User: The target is sucrose-6-phosphate hydrolase from Hydrogenibacillus schlegelii: MAVTRGDRLEIDLTFDVARSTAHRFGIDVRASSNRRERTRLLYDRRARRFRFDRSRSGIVGGVREVSLSAERLRLHLFIDRSSVELFVNDGERSFTARVYPDPGSDGVLIFAEGGAVVVESMRVWRLKNIWAGMLH

The starting nanobody is: QVQLAETGGGLVQPGGARTLSCAASESSFFTIRMGWYRQAPGKPRELVAEISSDGRPTYGDSLKGRFTISRDNAANTVNLQMNNLAPEDTALYYCNALVRFSSILLKYWGQGTQVTVSS

Predicted structure:
């Protein structure tokens, strides 16, 4: 499901994991139109693991994976062109990483595999260029 | 993108009746369920009633005998008829909608309408 487009965003997304049937679900950011380039945030319910996947984020990046068992999954993201900062479940896990996507890769999409995912809430803010505001 | 507007709250005498209404800002074409939840001070939010797009209702455990949910798809609204109200029914009543987009189910919430049953 396409949510929006942007390369400078704050996203606050909560999944109702307990009410979801999907085996794997999450959000792609900085995605190309064909989705071959993306930064993927994925929860695997069967494995009870959360993955921050930069393997298709421009330059070959790593995959970080942690154990996570939760009835709710809150993803609080800050995207600023080539940086992604993520807080999971009010800071139980945090990730900060560089990504190197094409400038046109600005897609934001929610996905689910092997069933349906329930989105409890989602808010998206566009971040202003702080240099433009400071020069006034 | 779906906005929910609740109306019909207010002060009511014990044993009284009240109808809550919820209007959705957009077509209910993809709406698979709408309903009502309530939250009293110091208590968790609880299901009051919900109704599927085909008109099948489900009620909270202790409420189905006094409360009736109905749906008007043409007006894109759901109504909660509440009868024989008691002080324990005092709460903030929230409209809720579940909207399907392929394998993604989106929950939407209204801001709530207060129902107060005086003693």
């Amino acid at each position: 499901m396409a949510v929006t487009r942007g390369d400078r965003l704050e996203i606050d997304l909560t999944f109702d994991v307990a009410r979801s049937t999907a085996h794997r679900f999450g959000i792609d950011v900085r995605a190309s139109s064909n989705r071959r380039e993306r930064t993927r945030l994925l929860y695997d319910r069967r494995a009870r693991r959360f993955r921050f996947d930069r393997s298709r984020s421009g330059i070959v990046g790593g995959v970080r994976e942690v154990s996570l068992s939760a009835e709710r999954l809150r993803l609080h993201l800050f995207i600023d062109r080539s940086s992604v900062e993520l807080f999971v479940n009010d800071g139980e896990r945090s990730f900060t990483a560089r990504v190197y996507p094409d400038p046109g890769s600005d897609g934001v999409l929610i996905f689910a595999e092997g069933g349906a995912v329930v989105v409890e809430s989602m808010r998206v803010w566009r971040l202003k260029n702080i240099w433009a505001g400071m020069l006034h | 993108q779906v906005q929910l507007a609740e109306t019909g709250g207010g002060l009511v005498q014990p044993g009284g009746a009240r109808t809550l209404s919820c209007a959705a800002s957009e077509s209910s074409f993809f709406t698979i369920r709408m309903g009502w939840y309530r939250q009293a001070p110091g208590k968790p939010r609880e299901l009051v009633a919900e109704i599927s797009s085909d008109g099948r209702p489900t009620y909270g455990d202790s409420l189905k005998g006094r409360f009736t949910i109905s749906r008007d798809n043409a007006a894109n609204t759901v109504n909660l008829q509440m009868n024989n109200l008691a002080p324990e029914d005092t709460a903030l009543y929230y409209c809720n909608a579940l909207v399907r987009f392929s394998s993604i189910l989106l929950k939407y919430w209204g801001q709530g309408t207060q129902v107060t049953v005086s003693s």

How does it sit?

Advisor: All structures and outcomes here are computed, not measured, and numbering runs sequentially along each chain. The binder's CDR3 lies along a target strand, with S103, L105 and K107 making backbone hydrogen bonds to target V117 and V119. Binder F101, I104 and L106 touch target M1. Binder K107 forms a salt bridge with target D16 and, like binder R33, sits near the similarly charged target R19.

User: Which way does binding move with F to W at position 101, I to P at 104 and K to R at 107?

Advisor: Sharply downward, by prediction. No reliable pose emerges, so the new contacts are unknown. Proline may distort the pairing strand while giving up isoleucine's hold on target M1, I110 and F111.

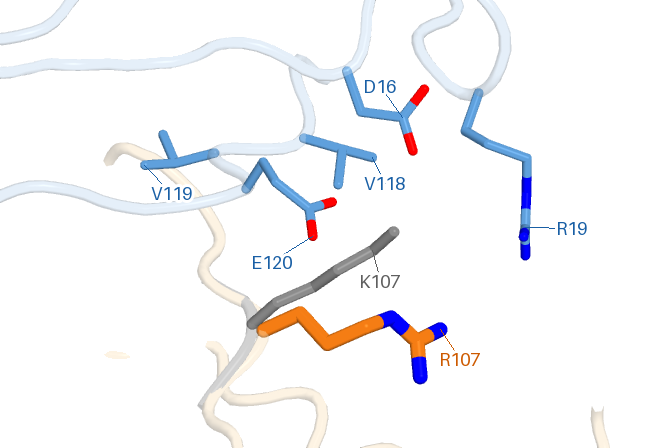
K to R at 107, overlaid on the earlier pose near target D16 and R19, with old side chain gray, new orange and target residues blue. These views use one predicted model apiece and draw its polar contacts as dashes; a bond that most other predictions lack is treated as absent in the text.

User: Would F to Y at 101, S to F at 103 and L to H at 105 help or hurt?

Advisor: Neither, in the prediction. Binder F103 adds packing on target M1, I110, F111 and A112, and H105 keeps leucine's contacts. But Y101 only grazes target M1, and binder I104 loses target F111, so gains and losses may cancel. The parent sequence stays.

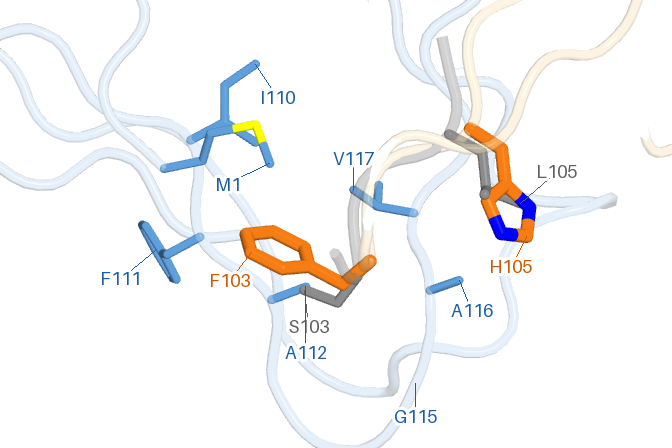
S to F at 103 and L to H at 105, with target F111, A112 and A116.

User: What is the effect of L to F at 106 and K to R at 107?

Advisor: Positive, as modelled. Binder F106 keeps target M1 and V119 and also reaches M122. R107 retains its backbone bond but loses the salt bridge to target D16. The larger hydrophobic ring plausibly helps, though neither edit is tested alone. This becomes the parent sequence.

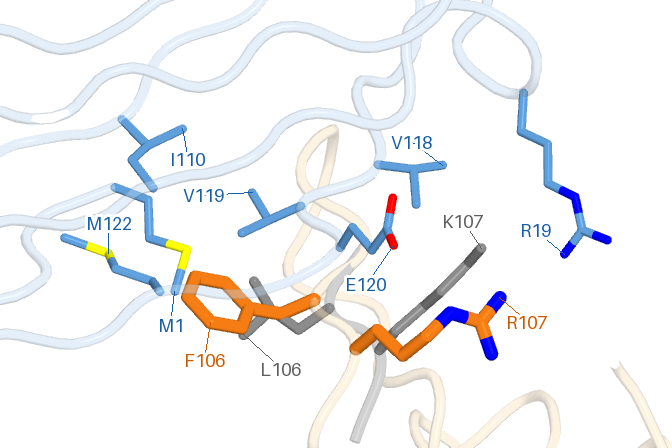
L to F at 106 and K to R at 107, with target V119, E120 and M122.

User: Which direction for F to P at 30, R to V at 33 and F to Y at 101?

Advisor: Upward: predicted binding improves. Neither CDR1 position touches the target steadily before or after, and binder Y101 rests on target M1 as phenylalanine does. The contacts don't explain the gain. All three edits join the parent sequence.

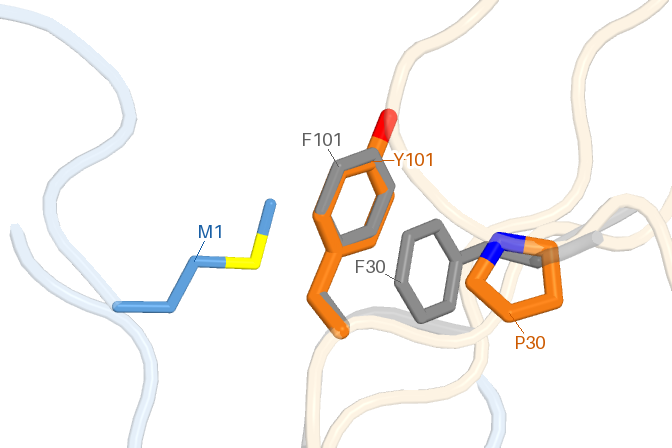
F to Y at 101 and F to P at 30, with target M1.

User: Better or worse with T to I at 31 and S to N at 53?

Advisor: About the same, computationally. These CDR1 and CDR2 positions make no lasting target contact with either side chain. The parent sequence stands.

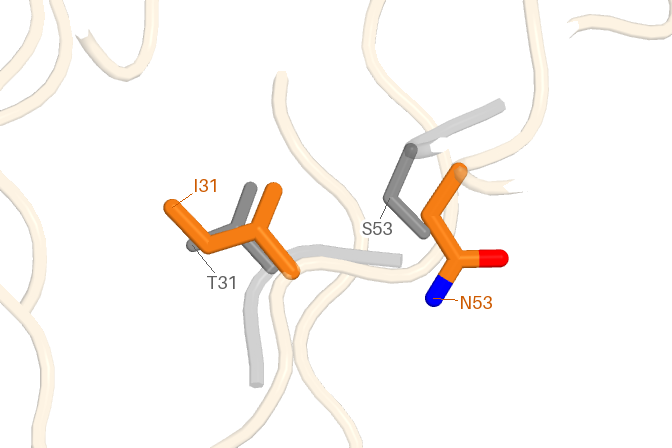
T to I at 31 and S to N at 53, with no target residue close enough to draw.

User: What is the effect of D to G at 54 and S to T at 103?

Advisor: Neutral, by prediction, so neither is kept. Binder position 54 stays off the interface, and T103 preserves serine's backbone bond to target V117, which needs no particular side chain.

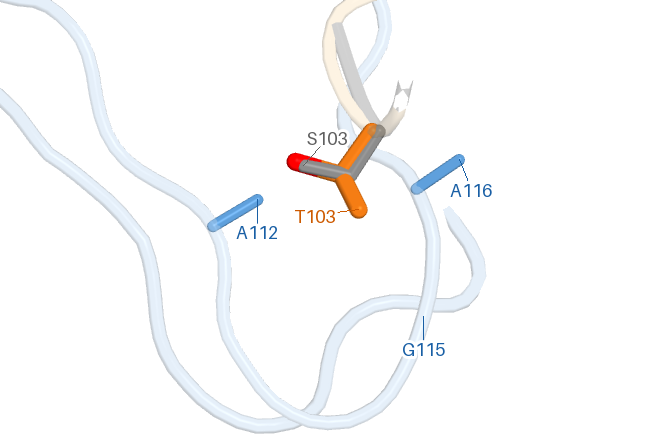
S to T at 103, beside target A112, G115 and A116.

User: Where does binding go with L to N at 98 and S to A at 103?

Advisor: Downward, as computed. Binder position 98 loses its faint touch on target V118, while A103 keeps the backbone bond. Neighboring binder residues trade target F111, A116 and M122 for V3, I110 and V117, perhaps a poorer fit.

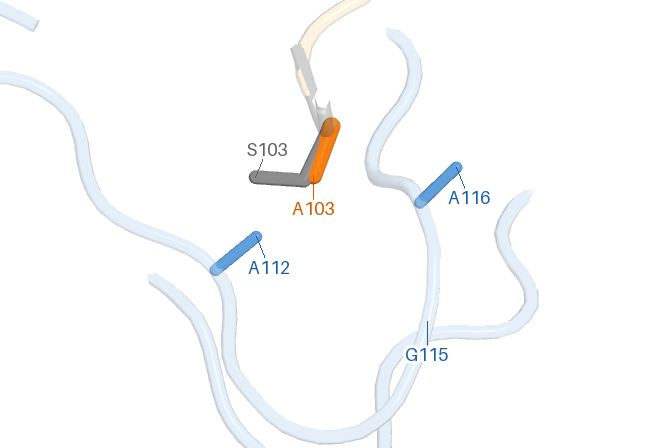
S to A at 103, beside target A112, G115 and A116.

User: Would Y to D at 101, I to L at 104 and L to M at 105 help or hurt?

Advisor: Hurt badly, in the prediction. Binder D101 scarcely reaches target M1, L104 loses target F111, and M105 loses target A116. Binder W109 also drops its hydrogen bond to target E120's backbone. Shape may matter here as well as hydrophobicity.

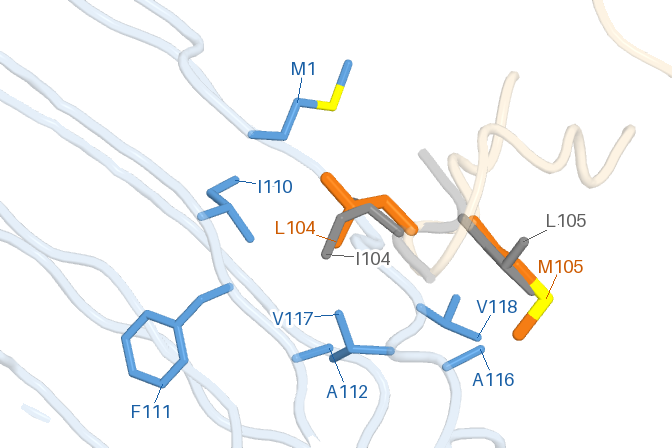
I to L at 104 and L to M at 105, with target F111, A116 and V118.

User: And the effect of S to N at 103, I to V at 104 and F to P at 106?

Advisor: Negative, as modelled. Binder N103 gains a hydrogen bond to target A112's backbone, but V104 trades target F111 for V117, and P106 trades target V119 and M122 for M1. The lost packing probably outweighs the new bond.

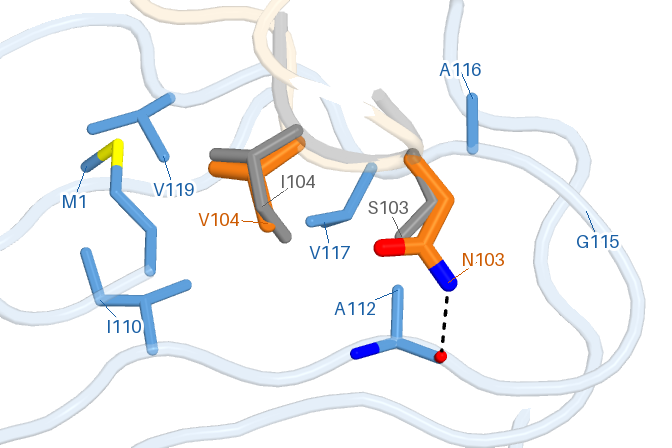
S to N at 103 and I to V at 104, with target I110, A112 and V117.

User: Which direction for S to V at 103 and I to T at 104?

Advisor: Steeply downward, by prediction. Binder V103 adds contact with target A112, but T104 gives up target I110 and F111, touching M1 and V117. A smaller, polar side chain likely suits this hydrophobic patch poorly.

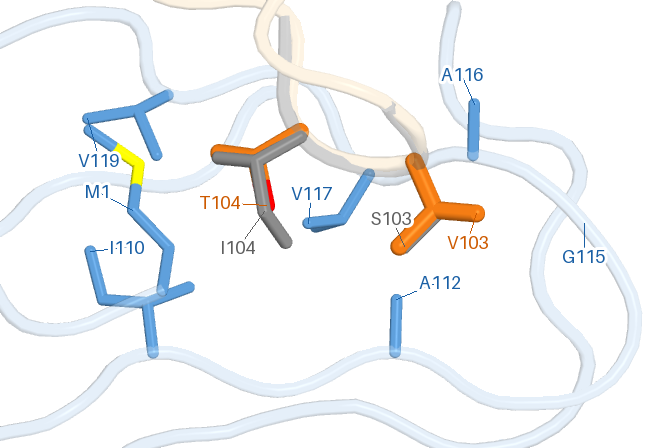
S to V at 103 and I to T at 104, with target M1, I110 and A112.

User: Better or worse with Y to D at 101, S to D at 103 and L to G at 105?

Advisor: Much worse, computationally. The backbone bonds survive and binder D101 still touches target M1, but G105 has no side chain to cover target A116 and V118. Glycine's flexibility and the added charges may also cost something.

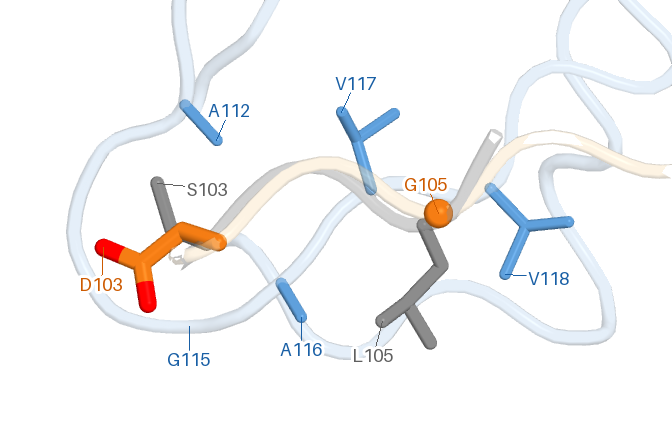
L to G at 105 and S to D at 103, with target A116, V117 and V118.

User: What is the effect of Y to F at 101, S to D at 103 and F to L at 106?

Advisor: Negative, in the prediction. Binder F101 keeps target M1 and D103 adds target A112, while L106 touches target M1 and V119 but misses M122. That fits a preference for phenylalanine at 106, without isolating it.

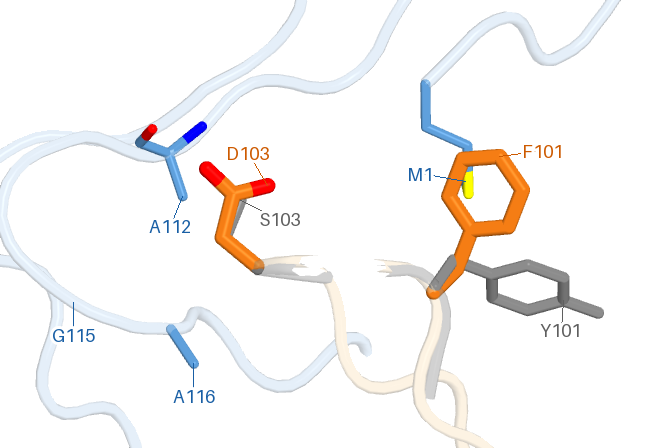
S to D at 103 and Y to F at 101, with target M1 and A112.

User: Which way with I to M at 104 and L to Y at 105?

Advisor: Far downward, as computed. Both keep their predecessors' contacts, and binder M104 adds target V117. Binder F106 shifts from target M122 toward I110, though that hardly explains so large a drop.

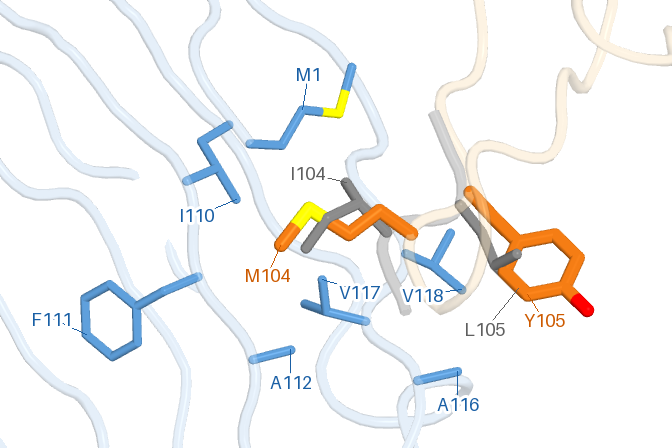
I to M at 104 and L to Y at 105, with target I110, F111 and V118.

User: Would L to Y at 105, F to N at 106 and R to P at 107 help or hurt?

Advisor: Hurt greatly, by prediction, leaving no dependable pose. Proline lacks a backbone NH and may break the pairing with target V119, while asparagine is an unlikely substitute for the ring against target V119 and M122.

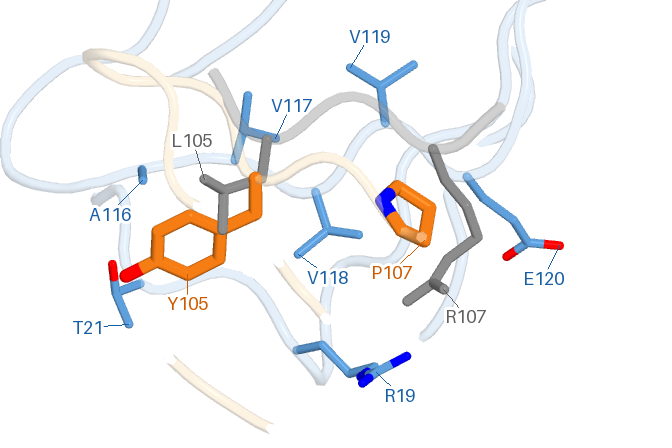
L to Y at 105 and R to P at 107, with target V118, V119 and E120.

User: What is the effect of S to L at 103, L to F at 105 and F to Y at 106?

Advisor: Strongly negative, as modelled. All three keep the earlier contacts, and binder Y106 adds target M1. Crowding or a buried hydroxyl is conceivable, but the contacts offer no explanation.

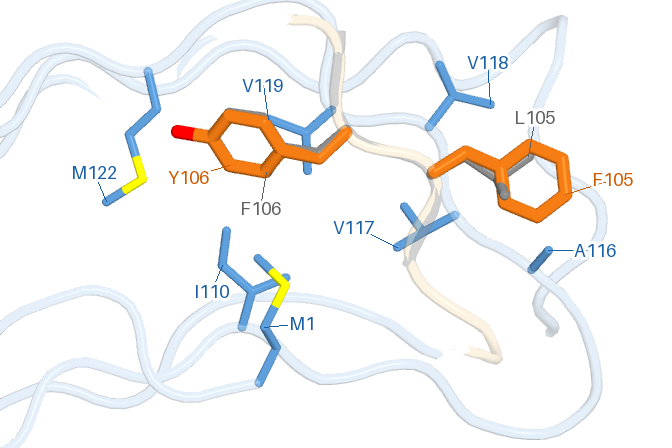
L to F at 105 and F to Y at 106, with target V118, V119 and M122.

User: Which direction for L to I at 98 and I to Y at 104?

Advisor: Sharply downward, computationally. Binder I98 meets target R19 instead of brushing V118. Y104 keeps isoleucine's contacts, adds target V117 and hydrogen-bonds to target I110's backbone. However, binder F106 loses target M122, so the bulky ring may displace its neighbor.

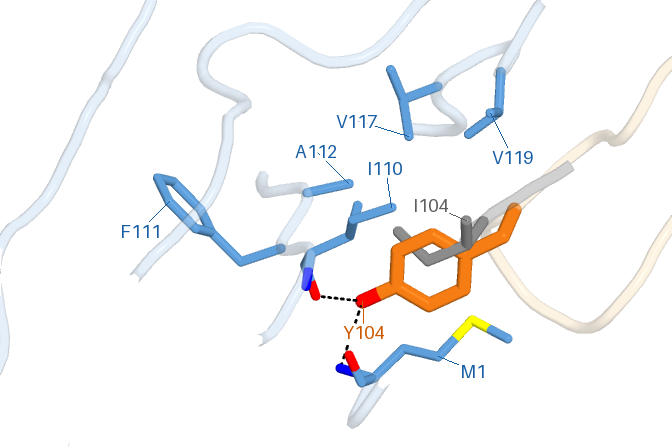
I to Y at 104, with target M1, I110 and F111.

User: Better or worse with Y to W at 101 and F to Y at 106?

Advisor: Much worse, in the prediction. Binder W101 still lies on target M1, while Y106 holds target V119 but loses M122. Since the earlier Y106 variant reaches M122 and also fares badly, the hydroxyl may be the shared problem.

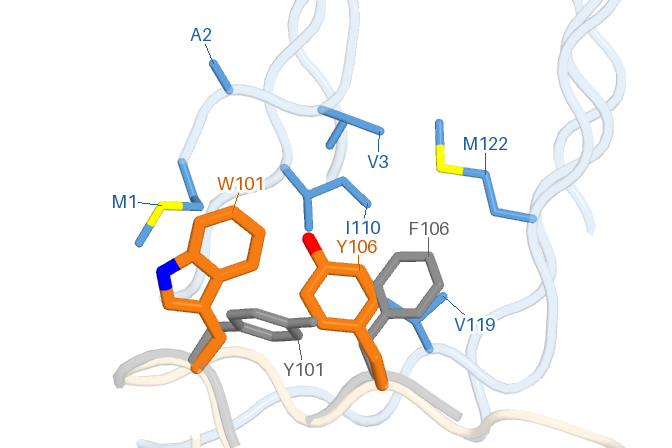
Y to W at 101 and F to Y at 106, with target M1, V119 and M122.

User: And the effect of Y to N at 101 and R to W at 107?

Advisor: Strongly negative, by prediction. Binder N101 keeps target M1. W107 retains the backbone bond and removes the like charge near target R19, but stops packing on target E120. Binder W109 loses its bond to E120 and F106 loses target M122, suggesting this end of the strand loosens.

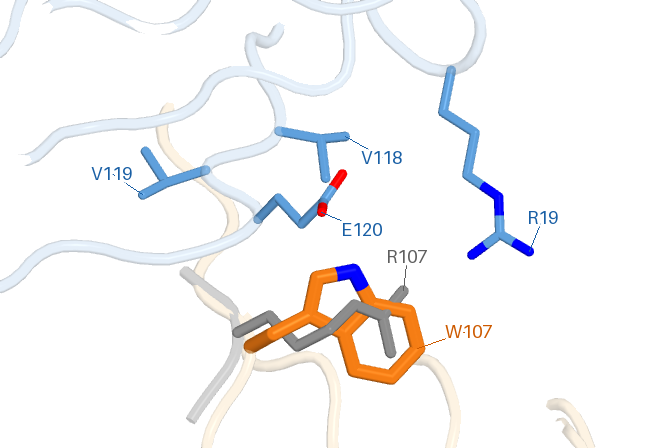
R to W at 107, with target R19, V119 and E120.

User: Which design is best overall?

Advisor: The parent sequence carrying F to P at 30, R to V at 33, F to Y at 101, L to F at 106 and K to R at 107. Its interface is confidently modelled, and its predicted binding is far better than the start's: QVQLAETGGGLVQPGGARTLSCAASESSFPTIVMGWYRQAPGKPRELVAEISSDGRPTYGDSLKGRFTISRDNAANTVNLQMNNLAPEDTALYYCNALVRYSSILFRYWGQGTQVTVSS

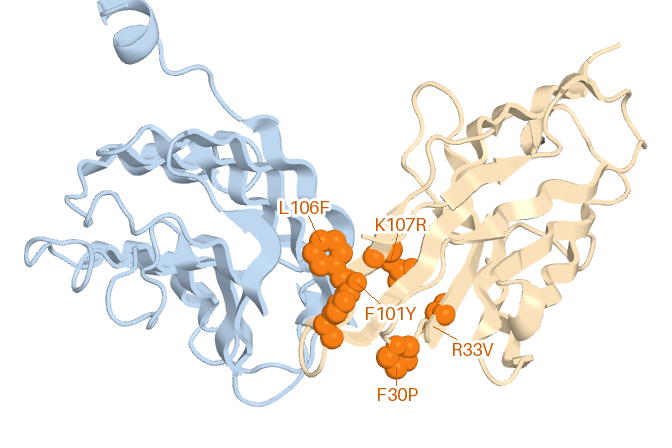
The whole final complex, target pale blue and binder pale orange, with changed side chains as orange spheres.

User: What does this target want from a binder?

Advisor: The predictions favor a CDR3 strand pairing with target V117 and V119 through binder positions 103, 105 and 107, supported by framework W109 bonding to target E120's backbone. Hydrophobic side chains fill out the fit: I104 on target M1, I110 and F111, L105 on target A116 and V118, and F106 on target V119 and M122. Tyrosine suits binder 101 against target M1, serine or threonine suits 103, and arginine suits 107 beside target E120.

They disfavor proline within the strand, any tested replacement of I104, glycine, phenylalanine or tyrosine at 105, tyrosine at 106 and tryptophan at 107. Every variant combines edits, so these preferences are inferences, and extra contacts alone do not ensure better predicted binding.